# Reshaping an antibody Fv against a PAS domain protein

A tryptophan on a β-strand, with leucines on the strands nearby, is the most distinctive residue of this site. The target is a PAS domain S-box-containing protein from Cyclobacteriaceae, possibly a single domain of it, and the binder is an antibody Fv. All structures and binding outcomes here are computed predictions, and none is an experimental measurement.

Target: MSYKTLVLTDLQQTIFWVNAGFQRMTGYAADYAIGKKPTFLQGVSTSEKVKCRIRNKLNTGNRVSEIITNYKKNGLAYDCLITIIPLFDSHQVITHYLALEREAA

Starting Fv: VH: EVQLQQSGPELVKPGASVKISCKASGYTFTSHYINWVKQSHGKSLEWIGDINPAYGRTSYNQKFKARATLTVDKSSSTAYMELRSLTSEDSAVYYCVKSFVLGPYLTAFDVWGTGTTVTVSS VL: DIVMTQSPASLAVSLGQRATISCRASKSVSYQDVDVYHWYQQKPGQPPKLLIYLADFLDSGVPVRFSGSGSGTDFTLNIHPVEEEDVATYYCQHSSLGRVTFGSGTKLEIK

The predicted pose of the binder on its target:
Amino acid sequence: MSYKTLVLTDLQQTIFWVNAGFQRMTGYAADYAIGKKPTFLQGVSTSEKVKCRIRNKLNTGNRVSEIITNYKKNGLAYDCLITIIPLFDSHQVITHYLALEREAA
Amino acid sequence: EVQLQQSGPELVKPGASVKISCKASGYTFTSHYINWVKQSHGKSLEWIGDINPAYGRTSYNQKFKARATLTVDKSSSTAYMELRSLTSEDSAVYYCVKSFVLGPYLTAFDVWGTGTTVTVSS
Amino acid sequence: DIVMTQSPASLAVSLGQRATISCRASKSVSYQDVDVYHWYQQKPGQPPKLLIYLADFLDSGVPVRFSGSGSGTDFTLNIHPVEEEDVATYYCQHSSLGRVTFGSGTKLEIK
Repeated sequence: MSYKTLVLTDLQQTIFWVNAGFQRMTGYAADYAIGKKPTFLQGVSTSEKVKCRIRNKLNTGNRVSEIITNYKKNGLAYDCLITIIPLFDSHQVITHYLALEREAA
Repeated sequence: EVQLQQSGPELVKPGASVKISCKASGYTFTSHYINWVKQSHGKSLEWIGDINPAYGRTSYNQKFKARATLTVDKSSSTAYMELRSLTSEDSAVYYCVKSFVLGPYLTAFDVWGTGTTVTVSS
Repeated sequence: DIVMTQSPASLAVSLGQRATISCRASKSVSYQDVDVYHWYQQKPGQPPKLLIYLADFLDSGVPVRFSGSGSGTDFTLNIHPVEEEDVATYYCQHSSLGRVTFGSGTKLEIK
């Protein structure tokens, strides 16, 4: 599957690292995003129900795939196909989340 | 700029030990695993092990576990690999490498050290 | 436990043509449908350099003429068009369950 964007977060979903595809998709530079939660991507059409499903799946230690409406730096809405995978250390403790993302249609 | 500067070449006798240093700069040393990789001339790369610099926890390739010791000095942002009981088969270039993901499942090596050539004289 | 079979061992390609390098794992290596495969370039006298991670993501600064594909046990690095600076040895790498395995390498030459 051709995901273009990767976002690595800590357990509080604070952005730790993004790849080059992040800026191409969202318009935001890595310097802006690192240290923030991804709420800066959200807007009026971002579904609270989708956000809740994501949170619930992650809280149970499971991967999740959803389509969520986000907003680029220039204000344009886009539908983001997002798959979030918990990353475990050698003691089976979640340490990070890795989001694989692409713009849907 | 992220850099991993390694100590210089070593010429040692069989049965001796070597300790290679790897000084990291340009990133938060404790946020990423340091791995060590052996490259024999004309051969593929072999993973030796890794260390979590925050806590000093190590994992080793079973092939090297009895003879290798990985350590860090957080105050100097330096990782070390000691390899004991050297034979001619240990003559190689040794790299320290930084992973970009903390954790064992998605390890890619985004920055490689300068390399240290170890020659075990026959 | 995982054996990485890389082919060919060497490859000679004309400038401007396509180079295709294959890597096969002895068993599936996906982690939650993420293919944990990486590709490295090593020029003579230099350390390896990361080209592609997680099967098909280009590392920063890597030209788009490099591409990765594949899933499960079979993975491919493509270089198109081949340029003179691509003369190097290429390695695939897998990481799973705290183990790291490299392929045997493919030496690319210009004919």

HC and LC mark the binder's heavy and light chains, each numbered sequentially rather than by an antibody scheme. Each design is built on, and compared with, the best one so far, called the baseline.

At the start, HC L102, Y105 and L106 in CDR-H3 meet target H96, F88 and L87, respectively. LC D33 forms a salt bridge with target R63, LC Y53 hydrogen-bonds to target N19, and LC F57 covers target Y3, K4 and L6.

## Design 1: HC V101R/A108W, LC D56E/R99Q

HC V101R/A108W with LC D56E/R99Q ranks higher and becomes the baseline. In CDR-L2, LC D56 only grazes target M1 and S2, whereas the longer glutamate hydrogen-bonds to S2 and the Y3 backbone. The other new side chains make no lasting contact.

HC L102 now lies against target L8, W17 and L98, a hydrophobic patch well suited to leucine, while HC Y105, HC L106 and LC V34 loosen their hold. No single change can take the credit.

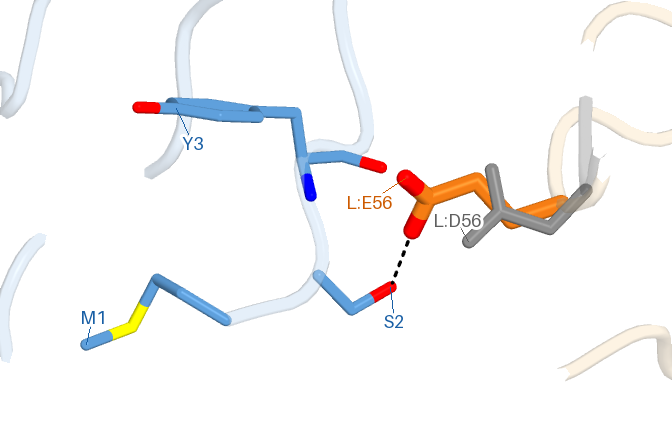
LC D56E beside target M1, S2 and Y3, with the old side chain gray, the new one orange and target residues blue. Only one of the repeated predictions is pictured each time, with dashes for its possible hydrogen bonds; only those that persist from model to model count as bonds in the text.

## Design 2: HC L102K

HC L102K ranks far lower. Lysine keeps none of the leucine's contacts with target L8, W17 and L98, and LC E56 loses its bond to the target Y3 backbone. The likely reason is that a charged amine is costly to bury among nonpolar side chains.

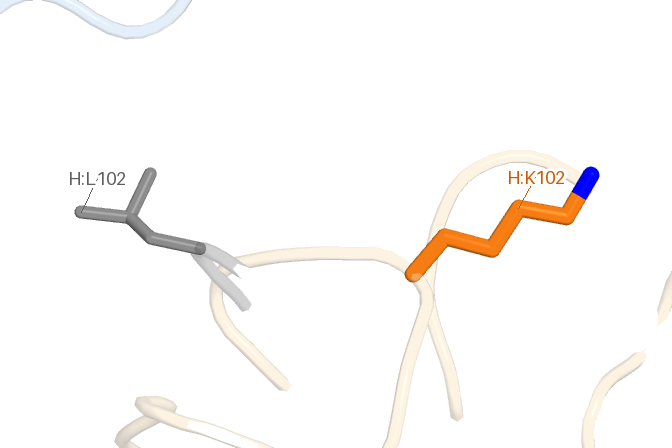
HC L102K, with the old binder laid onto the new pose and no target residue close enough to draw.

## Design 3: HC F100V/L102M/Y105M, LC Q32F

With HC F100V/L102M/Y105M and LC Q32F, the design ranks lower. HC M102 keeps the leucine's partners, and HC M105 is as marginal at target F88 as the tyrosine. The small HC V100, however, hardly reaches target W17, which the phenylalanine rests against.

In CDR-L1, LC F32 spreads over target R63, I85, P86 and F88 but lacks the glutamine's hydrogen bond to the P86 backbone. The added nonpolar contact may not repay these losses.

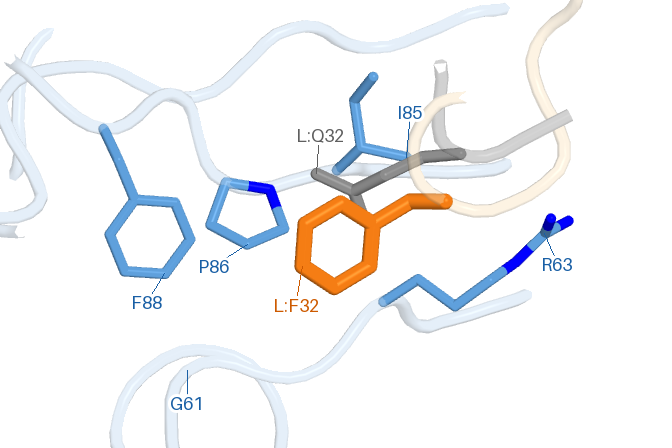
LC Q32F with target R63, I85, P86 and F88.

## Design 4: HC L102I, LC Y53W/F57K

HC L102I plus LC Y53W/F57K ranks far lower. The complex is not reliably placed, so only the old contacts can guide interpretation. Isoleucine reshapes the side chain in the leucine patch, tryptophan removes the LC Y53 hydroxyl near target N19, and lysine replaces the ring covering target Y3, K4 and L6. Any of these could be responsible.

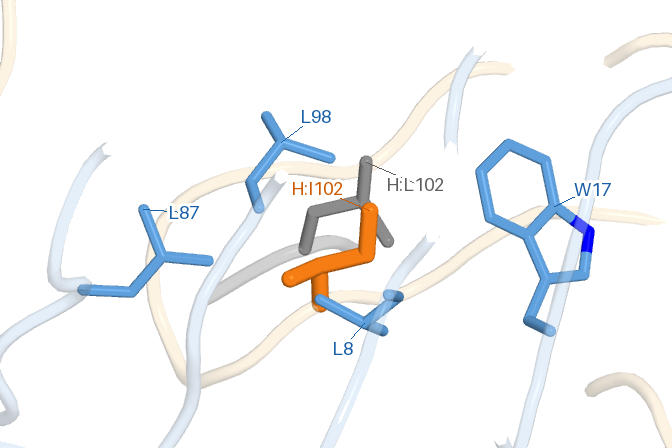
HC L102I with target L8, W17, L87 and L98.

## Design 5: HC F100T/L102I, LC Y53I/F57W

Combining HC F100T/L102I with LC Y53I/F57W also ranks far lower, and the binding geometry is uncertain. LC I53 has no polar group to offer target N19, LC W57 needs more room than phenylalanine, and both HC residues that meet target W17 become β-branched. Sharing HC L102I with design 4 does not isolate it, since both also alter LC Y53 and F57.

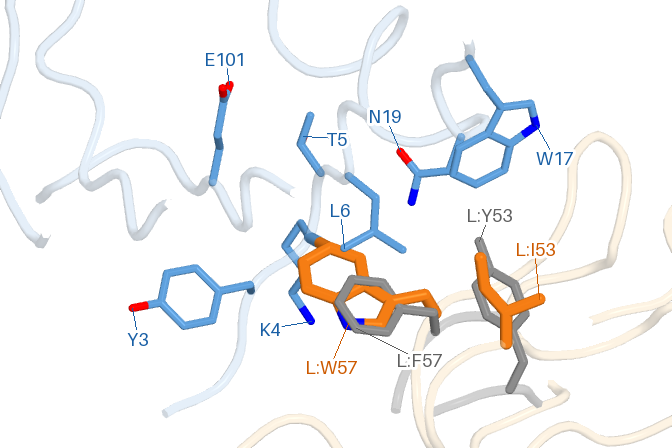
LC Y53I/F57W with target residues including Y3, K4, L6, W17 and N19.

## Design 6: HC F100W/L102F, LC D33W/E56L

The set HC F100W/L102F and LC D33W/E56L ranks far lower, without a dependable pose. Larger rings may crowd target W17. The LC changes also remove the carboxylate paired with target R63 and the one bonding to target S2 and Y3, so crowding and lost polar contacts cannot be separated.

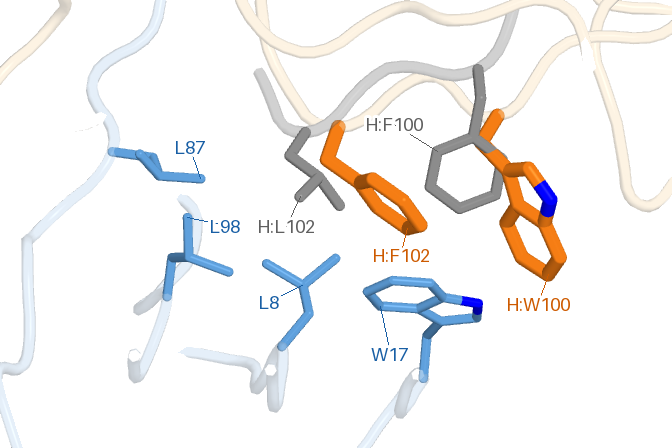
HC F100W/L102F with target L8, W17, L87 and L98.

## Design 7: HC unchanged, LC E56N

On its own, LC E56N ranks lower. Asparagine loses the glutamate's hydrogen bonds to target S2 and the Y3 backbone, and HC L102 slips off target W17 and L98. The starting aspartate is equally short and also makes little contact, which suggests that reach matters here and charge alone is not enough.

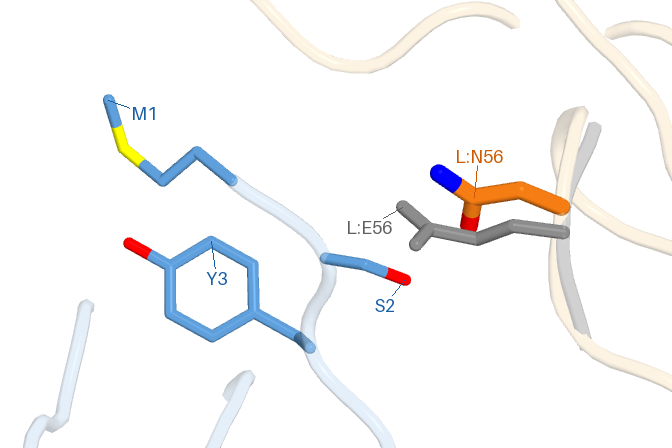
LC E56N with target M1, S2 and Y3.

## Design 8: HC G103D, LC Y53F/L54E

HC G103D together with LC Y53F/L54E ranks far lower and leaves the docking unresolved. Phenylalanine keeps the ring of LC Y53 but drops the hydroxyl, its likely link to target N19. The other changes put acids where HC G103 skims target L87 and LC L54 skims target L6, plausibly poor surroundings for a charge.

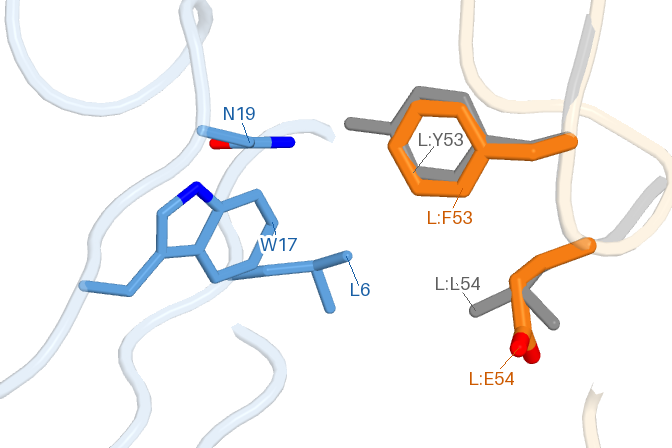
LC Y53F/L54E laid onto the earlier pose, with target L6, W17 and N19.

## Design 9: HC Y105F/L106M, LC Y31E/Y53R

For HC Y105F/L106M with LC Y31E/Y53R, the rank is far lower and no trustworthy arrangement emerges. The HC changes are conservative and affect slight contacts. The LC changes are more suspect, since they put charges in place of the tyrosines that lie against target L87 and bond to target N19.

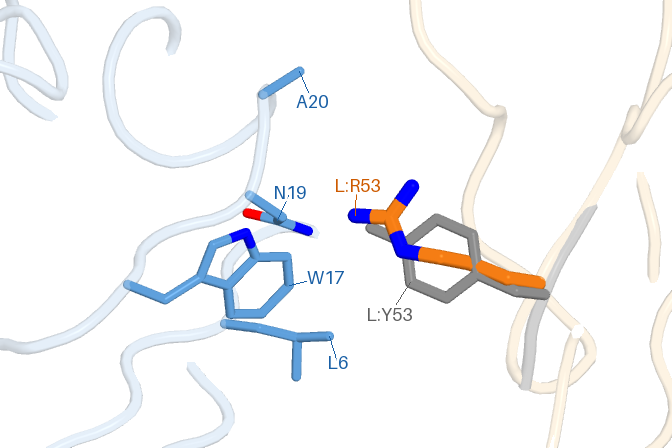
LC Y53R laid onto the earlier pose, with target L6, W17, N19 and A20.

## Design 10: HC G103S, LC L54F/F57W

HC G103S with LC L54F/F57W ranks far lower, again with an unreliable pose. Serine adds a small side chain near target L87. Both LC changes enlarge neighboring CDR-L2 residues beside target L6, and their combined bulk may not fit.

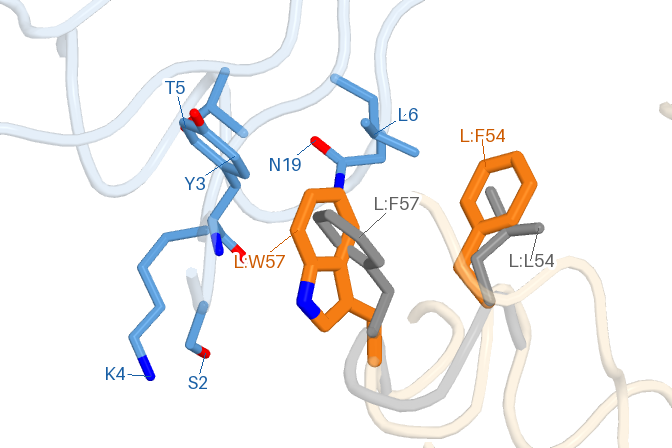
LC L54F/F57W with target residues including Y3, K4, L6 and N19.

## Design 11: HC F100Q

The single change HC F100Q ranks higher and is carried into the baseline. Glutamine rests against target W17 just as phenylalanine does, so this contact needs no aromatic ring. Its length may preserve the reach that valine lacks in design 3. LC E56 lies less closely against target S2, and the contacts do not explain the gain.

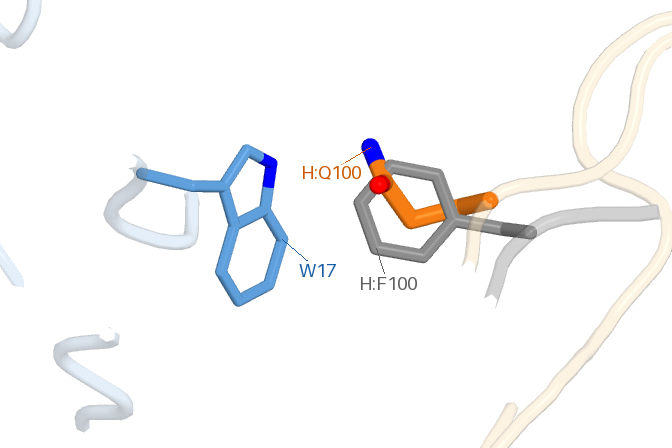
HC F100Q with target W17.

## Design 12: LC Y53R

LC Y53R alone ranks far lower, and the Fv cannot be placed with confidence. This framework tyrosine hydrogen-bonds to target N19. Arginine can also donate hydrogen bonds, but it is flexible and charged, so the site may need a rigid ring holding a hydroxyl in position. This change could be enough to account for design 9.

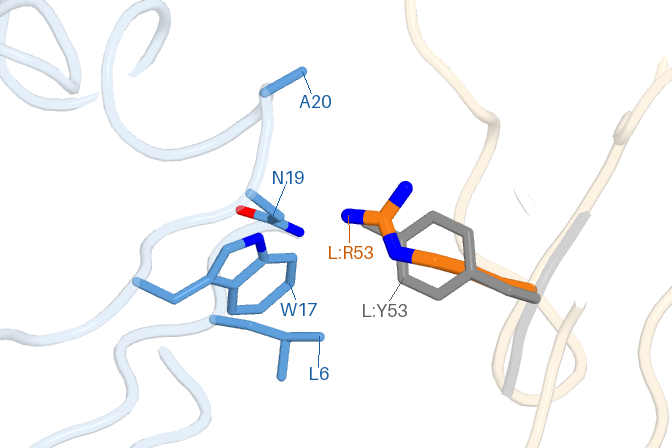
LC Y53R laid onto the earlier pose, with target L6, W17, N19 and A20.

## Design 13: HC S31K/G103S, LC G98N

HC S31K/G103S with LC G98N ranks higher, making it the new baseline. HC S103 settles against target L87, which glycine only brushes, and HC L106 regains L87 too. LC Y31 loses a hydrogen bond to the target F88 backbone.

HC position 31 in CDR-H1 and LC position 98 in CDR-L3 make no persistent contact before or after. The serine is thus the most visible explanation, though it is not tested alone. Its presence here shifts suspicion in design 10 toward the LC changes.

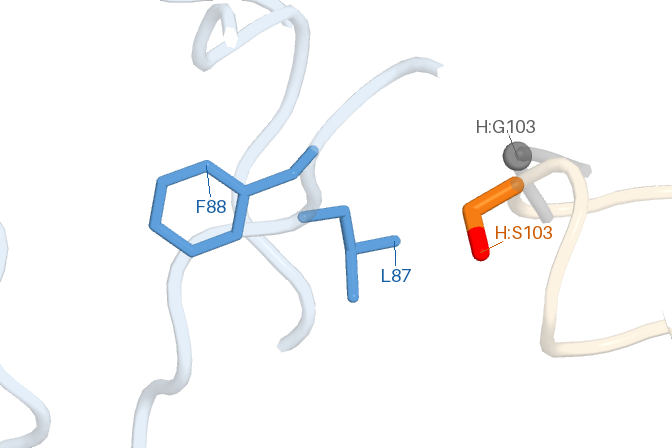
HC G103S with target L87 and F88.

## Design 14: HC L102A/P104N, LC Y31R/Y53H

The combination of HC L102A/P104N and LC Y31R/Y53H ranks far lower and yields no credible pose. Alanine is probably too small to span target L8, W17 and L98. Asparagine replaces the rigid proline resting against target D89, and histidine is shorter than the tyrosine that reaches target N19. LC R31 adds a charge near target L87. Their separate effects are unknown.

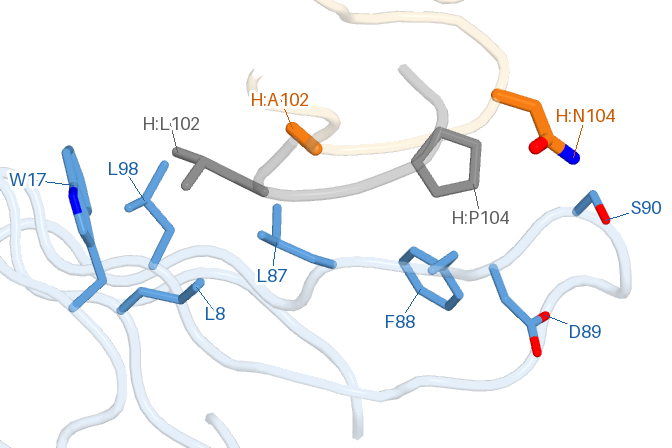
HC L102A/P104N laid onto the earlier pose, with target residues including L8, W17, D89 and L98.

## Design 15: LC L54M

LC L54M ranks level with the baseline and is not kept. The flexible methionine makes fuller contact with target L6 than leucine does. HC Y105 gains target S90 and LC Y31 recovers its bond to the target F88 backbone, but HC L106 leaves target L87. These shifts may cancel out.

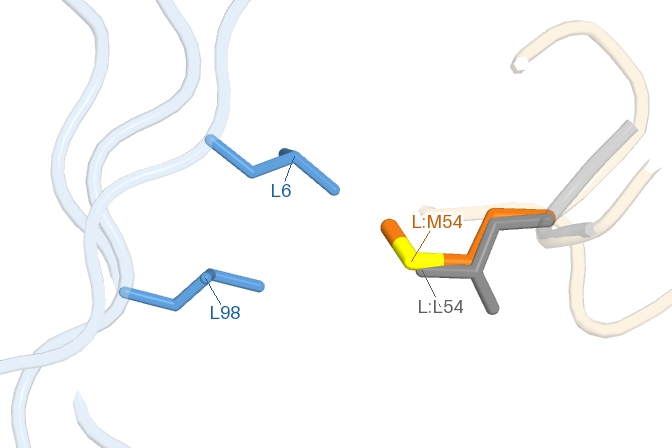
LC L54M with target L6 and L98.

## The resulting Fv

Design 13 is the best overall, ranking far higher than the start with a confidently predicted interface. It carries HC S31K/F100Q/V101R/G103S/A108W and LC D56E/G98N/R99Q. In this complex HC W108, initially out of contact, also rests against target W17.

Final Fv: VH: EVQLQQSGPELVKPGASVKISCKASGYTFTKHYINWVKQSHGKSLEWIGDINPAYGRTSYNQKFKARATLTVDKSSSTAYMELRSLTSEDSAVYYCVKSQRLSPYLTWFDVWGTGTTVTVSS VL: DIVMTQSPASLAVSLGQRATISCRASKSVSYQDVDVYHWYQQKPGQPPKLLIYLAEFLDSGVPVRFSGSGSGTDFTLNIHPVEEEDVATYYCQHSSLNQVTFGSGTKLEIK

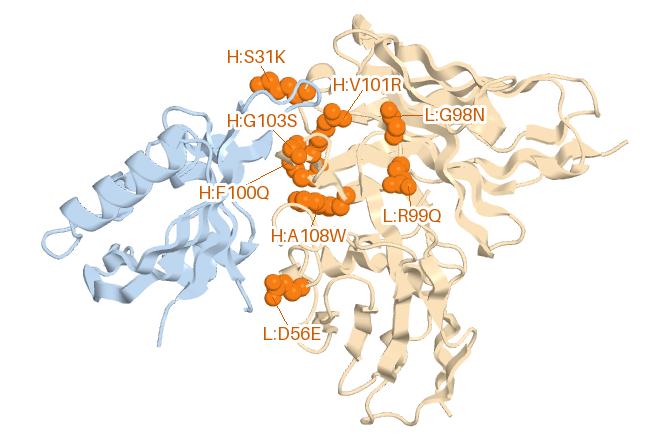
The final complex, with the target pale blue, the binder pale orange and side chains that differ from the start as orange spheres.

## What this target wants from a binder

The predictions favor leucine at HC 102, covering target L8, W17 and L98, with glutamine at HC 100 and tryptophan at HC 108 also meeting W17. Next to these, the best design sets HC S103 and L106 against target L87 and HC P104 against target D89.

On the LC, they favor tyrosine at 53 for target N19 and the reach of glutamate at 56 for target S2. The best design also keeps LC F57 over target Y3, K4 and L6, LC D33 paired with target R63, and LC Q32 bonded to the target P86 backbone. Changes at those positions appear only in combinations, so the evidence for them is weaker.

The clearest things to avoid are lysine at HC 102, arginine at LC 53 and a shortened side chain at LC 56. Every design that replaces LC Y53 ranks far lower, and extra aromatic bulk or charge beside the target's leucines also looks unfavorable in the models.